Researcher: The target is an Ig-like SoxY domain-containing protein from a Gammaproteobacteria bacterium: MANRRSLLATLAAAPVALGARAGVPSPVSVELPPIAETGNSVPIRVSVDSPMTADDHVRRIEIRVPGNPEPVAATYFFTPEAGVATIRTNVRLARTQRVTAIAEFSDGRQATGFADIVVTLGACVDEIYP

The starting nanobody, numbered sequentially, is: QVQLVESGGGLVQAGGSLRLSCAASGFTEDIYMSHWYRQAPGKEREWVAAINSRTGRTHYADSVKGRFTISRDNAKNTVYLQMNSLKPEDTAVYYCNVVVPLWGPNADRYWGQGTQVTVSS

Computed backbone of the complex, before any changes:
């Protein structure tokens, strides 16, 4: 009886926000080499275009590696005091895949970026033992 | 060895213009993001504008949109703030702030000493 507003809010938030942004270029940049001979330690840079102010900043970036047994490689949290929303690190890649970064902004909006990378067959064998 | 030197502040009548400069030297890594902040007497420091050195994209506080323009000269490693249609409420010490990304999600932030802007009515 009492929770009709929560149902309406759930329906309104998800589909309208995503559909309205389908044609907008992503503020999220993912940089990877196009090919790696081994996936053991692949350099990655993720950058999100944001002024990083109290009113307009990135709260969180999640790096996803869906071709790995553990598909979330890392999650990073930001505050405006950081001054930028950038990540320079290495990731382990079990196979050829699309690496995705998802940014959540201070207003709750999300944006994604990606890069494709080929991991050769020899590197996949070497990565069986972490 | 790292230095940020602001210049171009001064006294100007309302409606006038000033151009601030922030010259960066001694940095061994690329500056990724540059900001201008300001602090009026008795107030908290507030953000004014930002420029991304790699993409050239700019961002402005609502209070200065349409009046102020941030720009960058990569060859001189200098950031500018062109301030037009100045108002008495723009009176503040203006600070340059630059951000250099480090390993992981970390970054270093550097601040200049500030330059005074005074707008008289």
């Amino acid at each position: 009886m009492a929770n009709r507003r929560s149902l309406l809010a759930t329906l309104a938030a998800a589909p309208v926000a995503l559909g309205a942004r389908a044609g907008v270029p992503s503020p999220v940049s993912v940089e990877l080499p196009p090919i790696a001979e081994t996936g053991n330690s692949v350099p990655i840079r993720v950058s999100v275009d944001s002024p990083m102010t109290a009113d307009d900043h990135v709260r969180r970036i999640e790096i996803r590696v869906p071709g790995n047994p553990e598909p979330v490689a890392a999650t990073y949290f930001f505050t405006p005091e950081a001054g930028v929303a950038t990540i320079r690190t290495n990731v382990r890649l079990a196979r050829t895949q699309r690496v995705t970064a998802i940014a959540e902004f201070s207003d709750g909006r999300q944006a994604t970026g990606f890069a494709d990378i080929v991991v050769t067959l020899g590197a996949c064998v070497d990565e069986i033992y972490p | 060895q790292v230095q940020l030197v602001e210049s171009g502040g001064g006294l100007v009548q309302a409606g006038g213009s000033l151009r601030l400069s922030c010259a960066a030297s001694g940095f061994t890594e690329d500056i990724y993001m540059s900001h201008w902040y300001r602090q009026a007497p008795g107030k908290e420091r507030e953000w004014v504008a930002a420029i991304n050195s790699r993409t050239g994209r700019t961002h402005y506080a609502d209070s200065v949109k349409g009046r102020f323009t941030i720009s960058r000269d990569n060859a001189k490693n200098t950031v500018y703030l062109q301030m037009n249609s100045l108002k008495p409420e723009d009176t503040a010490v203006y600070y340059c702030n630059v951000v250099v990304p480090l390993w992981g999600p970390n970054a270093d932030r550097y601040w200049g000493q500030g330059t005074q802007v005074t707008v008289s009515s």

Modeller: All structures and outcomes here are predictions, untested by experiment.

Researcher: How does the first round go, with H35L, N52Y and R54N?

Modeller: The binder's His35 hydrogen-bonds to the target's Gly83 backbone, Asn52 grazes target Asp49, and Arg54 forms a salt bridge with target Glu31. The variant ranks far worse than the start and cannot be placed reliably. Losing two polar anchors may explain that.

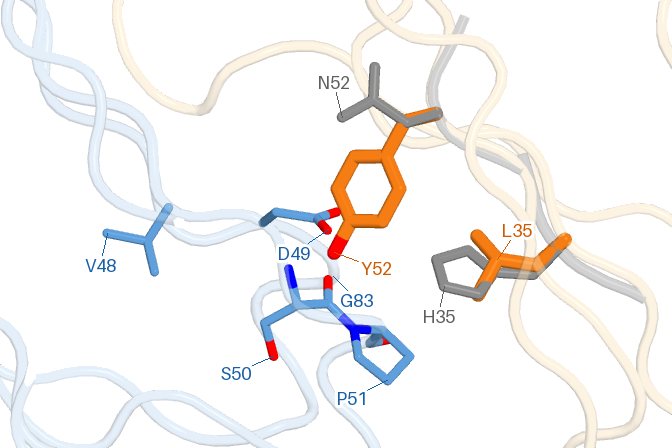
N52Y and H35L overlaid on the earlier pose near target Asp49 and Gly83, with old side chains gray, new ones orange and target residues blue. Each close-up shows one of several predicted models, with close polar atoms joined by dashes; the text goes by what most predictions agree on, which may be fewer bonds.

Researcher: What about N52I, H59Y and G104A?

Modeller: Asn52 skims target Asp49, while His59, also in CDR2, hydrogen-bonds to that aspartate and rests on target Pro51. In CDR3, Gly104 shares a backbone hydrogen bond with target Arg88. This ranks much worse. Ile52 meets Asp49, Tyr59 bonds to the aspartate's backbone, and Ala104 touches target Ile87 and Arg88. But the binder shifts and loses its Glu31 salt bridge, possibly outweighing those gains.

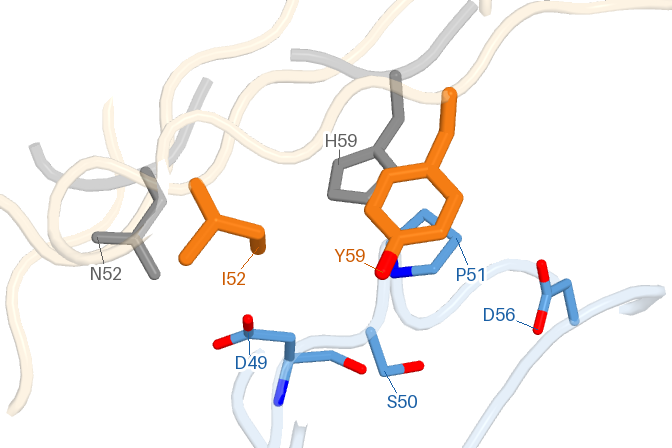
H59Y and N52I beside target Asp49, Ser50 and Pro51.

Researcher: And P101Q?

Modeller: Pro101 in CDR3 lies against target Thr86. Glutamine ranks far worse, with no dependable pose. Proline's rigid ring probably helps shape the loop.

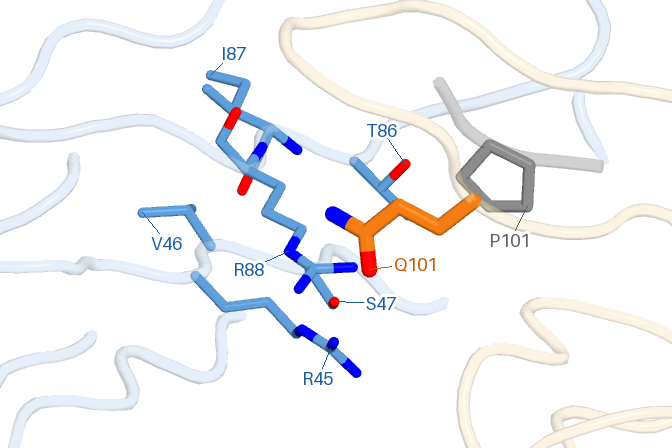
P101Q near target Thr86, Ile87 and Arg88.

Researcher: What comes of Y32V, R57D and L102N?

Modeller: Tyr32 in CDR1 covers target Ser47, Val84 and Thr86. Arg57 in CDR2 salt-bridges to target Asp49, and Leu102 brushes target Arg88. The variant ranks about level, so the incumbent stays. Val32 reaches only Val84, Asp57 puts a like charge against Asp49, and Asn102 has no lasting contact. The pose shifts, and new contacts from binder Arg54 and His59 may compensate.

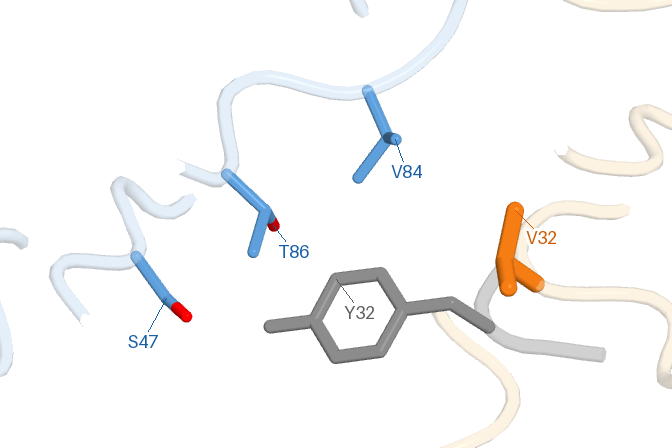
Y32V with target Ser47, Val84 and Thr86.

Researcher: How about Y32D, V99S and G104L?

Modeller: These replace the same tyrosine, the CDR3 valine lying on target Gly83 and Val84, and the glycine bonded to target Arg88. Together they rank far worse, leaving the placement uncertain. Lost hydrophobic packing or crowding at 104 could be responsible.

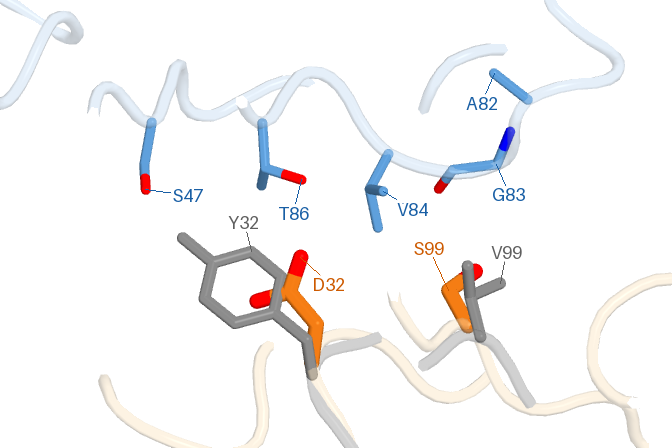
Y32D and V99S overlaid on the earlier pose near target Gly83, Val84 and Thr86.

Researcher: What does R109V do?

Modeller: Arg109 in CDR3 hydrogen-bonds to the backbone of target Glu81, in a short helix, and leans on neighbouring Gly83. Valine ranks much worse. It holds no stable contact, presumably because it is short and its side chain cannot donate a hydrogen bond.

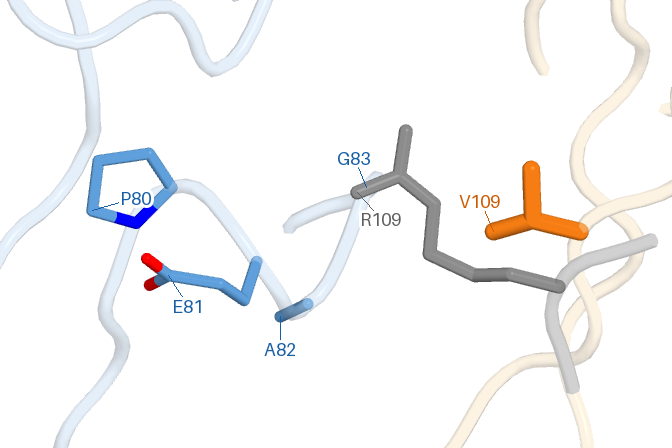
R109V beside target Pro80 through Gly83.

Researcher: And R109M?

Modeller: The same Glu81 and Gly83 contacts are involved. Methionine also ranks far worse, and no convincing pose emerges. Length without hydrogen-bond donors seems insufficient.

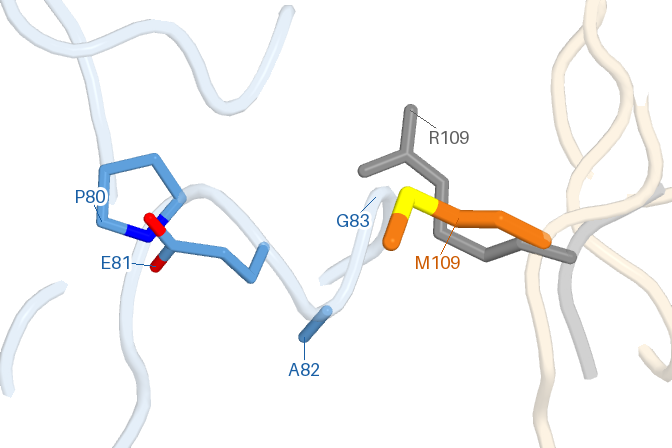
R109M overlaid on the earlier pose beside target Pro80 through Gly83.

Researcher: What happens with N52Q, L102F and G104L?

Modeller: Asn52 and Leu102 lightly touch target Asp49 and Arg88 respectively, and Gly104 pairs with Arg88's backbone. The combination ranks far worse and has no reliable placement. Leu104 may obstruct the close approach of the backbones, though this round doesn't isolate it.

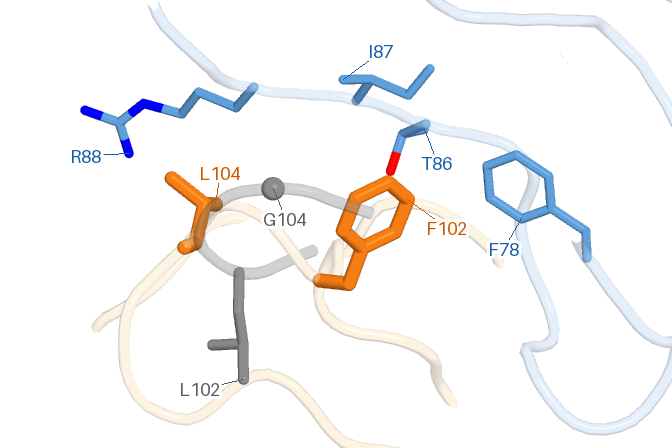
L102F and G104L overlaid on the earlier pose near target Phe78, Ile87 and Arg88.

Researcher: How does R57F fare?

Modeller: Arg57 both presses against target Asp49 and pairs with its charge. Phenylalanine ranks better, making this the incumbent. It keeps the packing without the salt bridge, which appears dispensable. Exposed charge pairs often add little, though the contacts alone don't explain the gain.

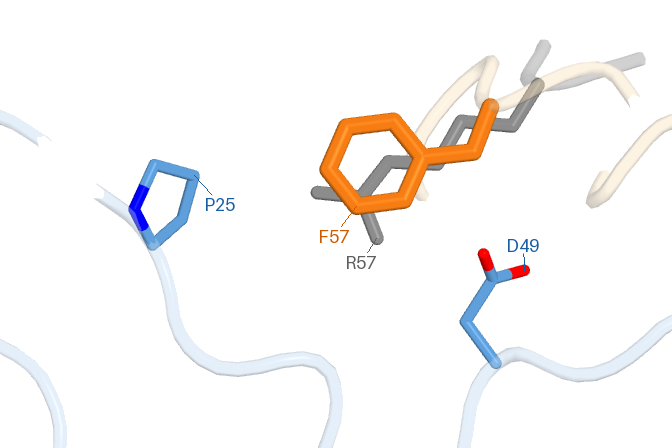
R57F with target Pro25 and Asp49.

Researcher: With Phe57 carried forward, what about G104E?

Modeller: Gly104 supplies the backbone pairing with target Arg88. The mutation ranks far worse than the incumbent. Glu104 contacts target Ile87 and still bonds to Arg88's backbone, but the binder moves and His35 loses target Gly83. Every replacement tried at 104 accompanies a shifted or uncertain pose, suggesting there is little room for a side chain.

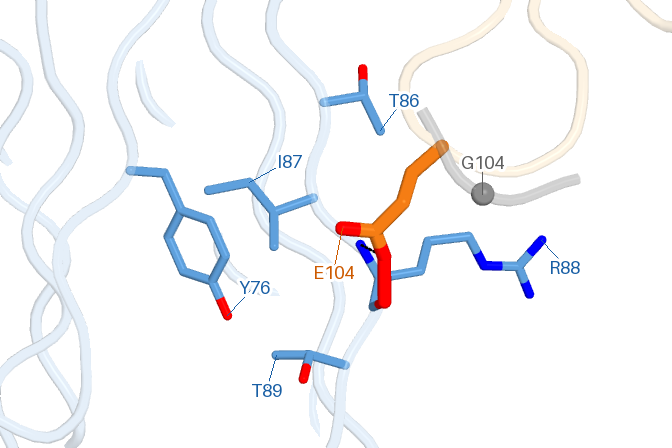
G104E near target Tyr76, Ile87 and Arg88, with the old binder overlaid on the new pose.

Researcher: And Y32T, M33Y and V99Y?

Modeller: All three original residues touch target Val84, with Tyr32 also reaching Ser47 and Thr86, and Val99 reaching Gly83. This set ranks much worse. Thr32 has no steady partner, Tyr33 hydrogen-bonds to target Asp49 and Ser50, and Tyr99 retains valine's contacts. Binder His35 and Arg109 both lose Gly83, perhaps displaced by the added bulk.

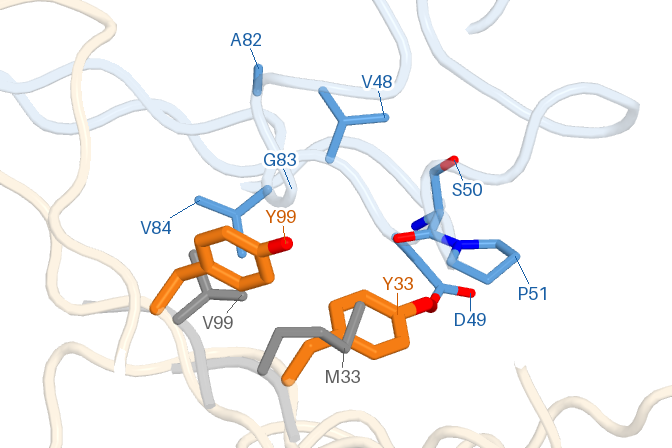
M33Y and V99Y near target Asp49, Ser50, Gly83 and Val84.

Researcher: What follows from F57R, L102G and D108E?

Modeller: Phe57 rests on target Asp49, Leu102 grazes target Arg88, and Asp108 has no consistent contact. The result ranks far worse. Arg57 regains its salt bridge, while contacts at 102 and 108 are unchanged. Elsewhere, Tyr32 loses target Thr86, and His35 and Arg109 lose target Gly83. A more flexible CDR3 might add to the cost of reverting 57.

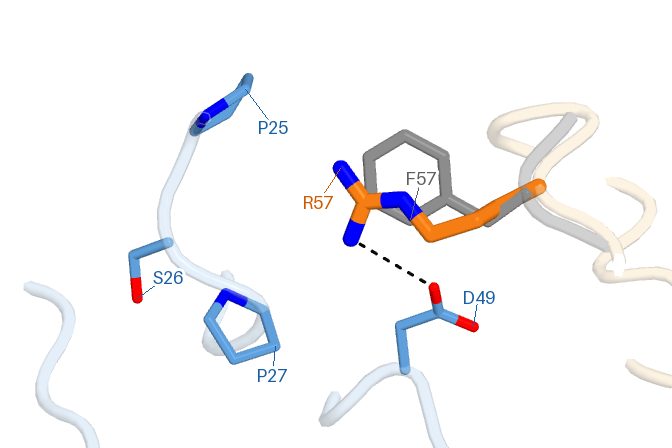
F57R near target Pro25, Pro27 and Asp49.

Researcher: How about R109Q?

Modeller: Arg109 holds target Glu81's backbone and touches Gly83. Glutamine ranks far worse, only skimming that stretch. With valine and methionine, this suggests the site needs both arginine's reach and its hydrogen-bond donors.

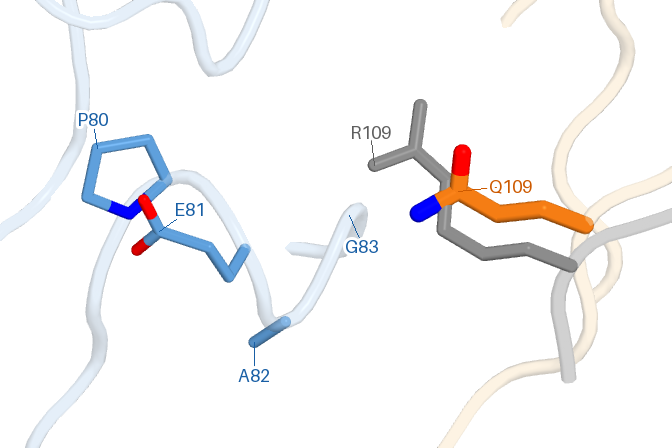
R109Q beside target Pro80 through Gly83.

Researcher: What does V99Y do alone?

Modeller: Val99 sits against target Gly83 and Val84. Tyrosine ranks much worse. It touches both, but binder His35 and Arg109 lose their bonds to the target backbone. The larger ring probably holds them away.

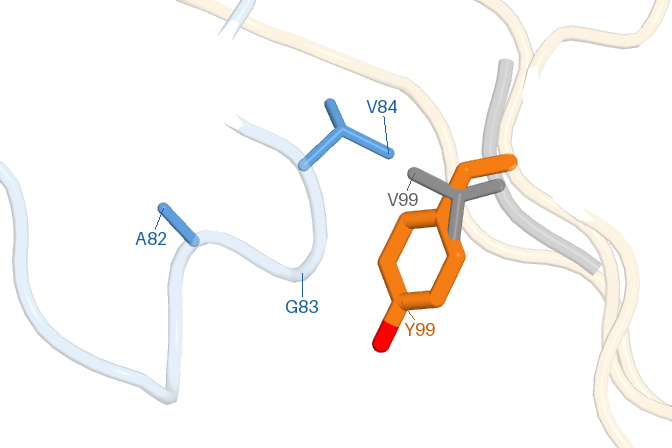
V99Y with target Ala82, Gly83 and Val84.

Researcher: And Y32T, F57L and L102R?

Modeller: Tyr32 covers target Ser47, Val84 and Thr86, Phe57 meets target Asp49, and Leu102 brushes target Arg88. The trio ranks better and becomes the incumbent. Thr32 hydrogen-bonds to target Arg45, Leu57 keeps the Asp49 packing, and Arg102 only grazes Arg88. The new bond may help, but it is absent from the earlier Y32T combination, and no single mutation can take the credit.

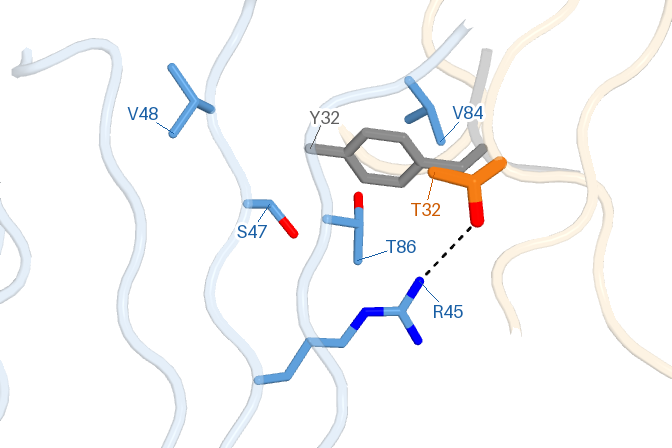
Y32T near target Arg45, Ser47, Val84 and Thr86.

Researcher: Which design is best overall?

Modeller: The one carrying Y32T, R57L and L102R, which ranks far better than the start and has a confidently predicted interface: QVQLVESGGGLVQAGGSLRLSCAASGFTEDITMSHWYRQAPGKEREWVAAINSRTGLTHYADSVKGRFTISRDNAKNTVYLQMNSLKPEDTAVYYCNVVVPRWGPNADRYWGQGTQVTVSS

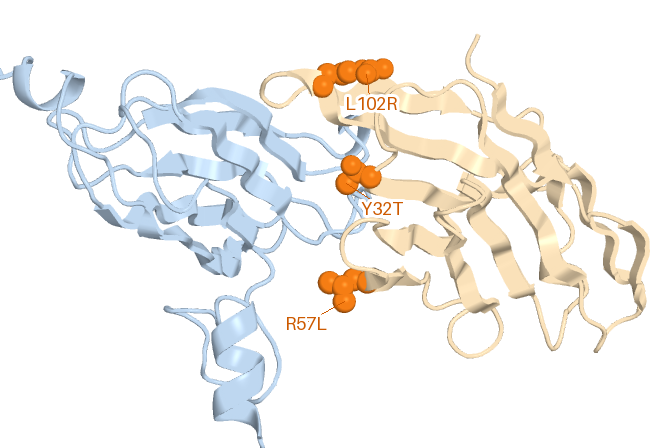
The whole final complex, with the target pale blue, the binder pale orange and side chains differing from the start as orange spheres.

Researcher: What does this target want from a binder?

Modeller: The predictions favor hydrogen bonds to its backbone, from binder His35, Gly104 and Arg109 to target Gly83, Arg88 and Glu81 respectively. Around these they favor compact Val99 and rigid Pro101. Binder Trp47, Trp103 and Pro105 supply further packing, though no round varies them.

The best model also has salt bridges from binder Glu29 and Arg54 to target Arg88 and Glu31, plus a hydrogen bond from His59 to target Asp49. Binder position 57 suits a hydrophobic side chain, while 32 and 102 accept change in some combinations. The predictions argue against any side chain at 104, a large ring at 99, and replacing Pro101 or Arg109, and against new contacts that cost the backbone bonds.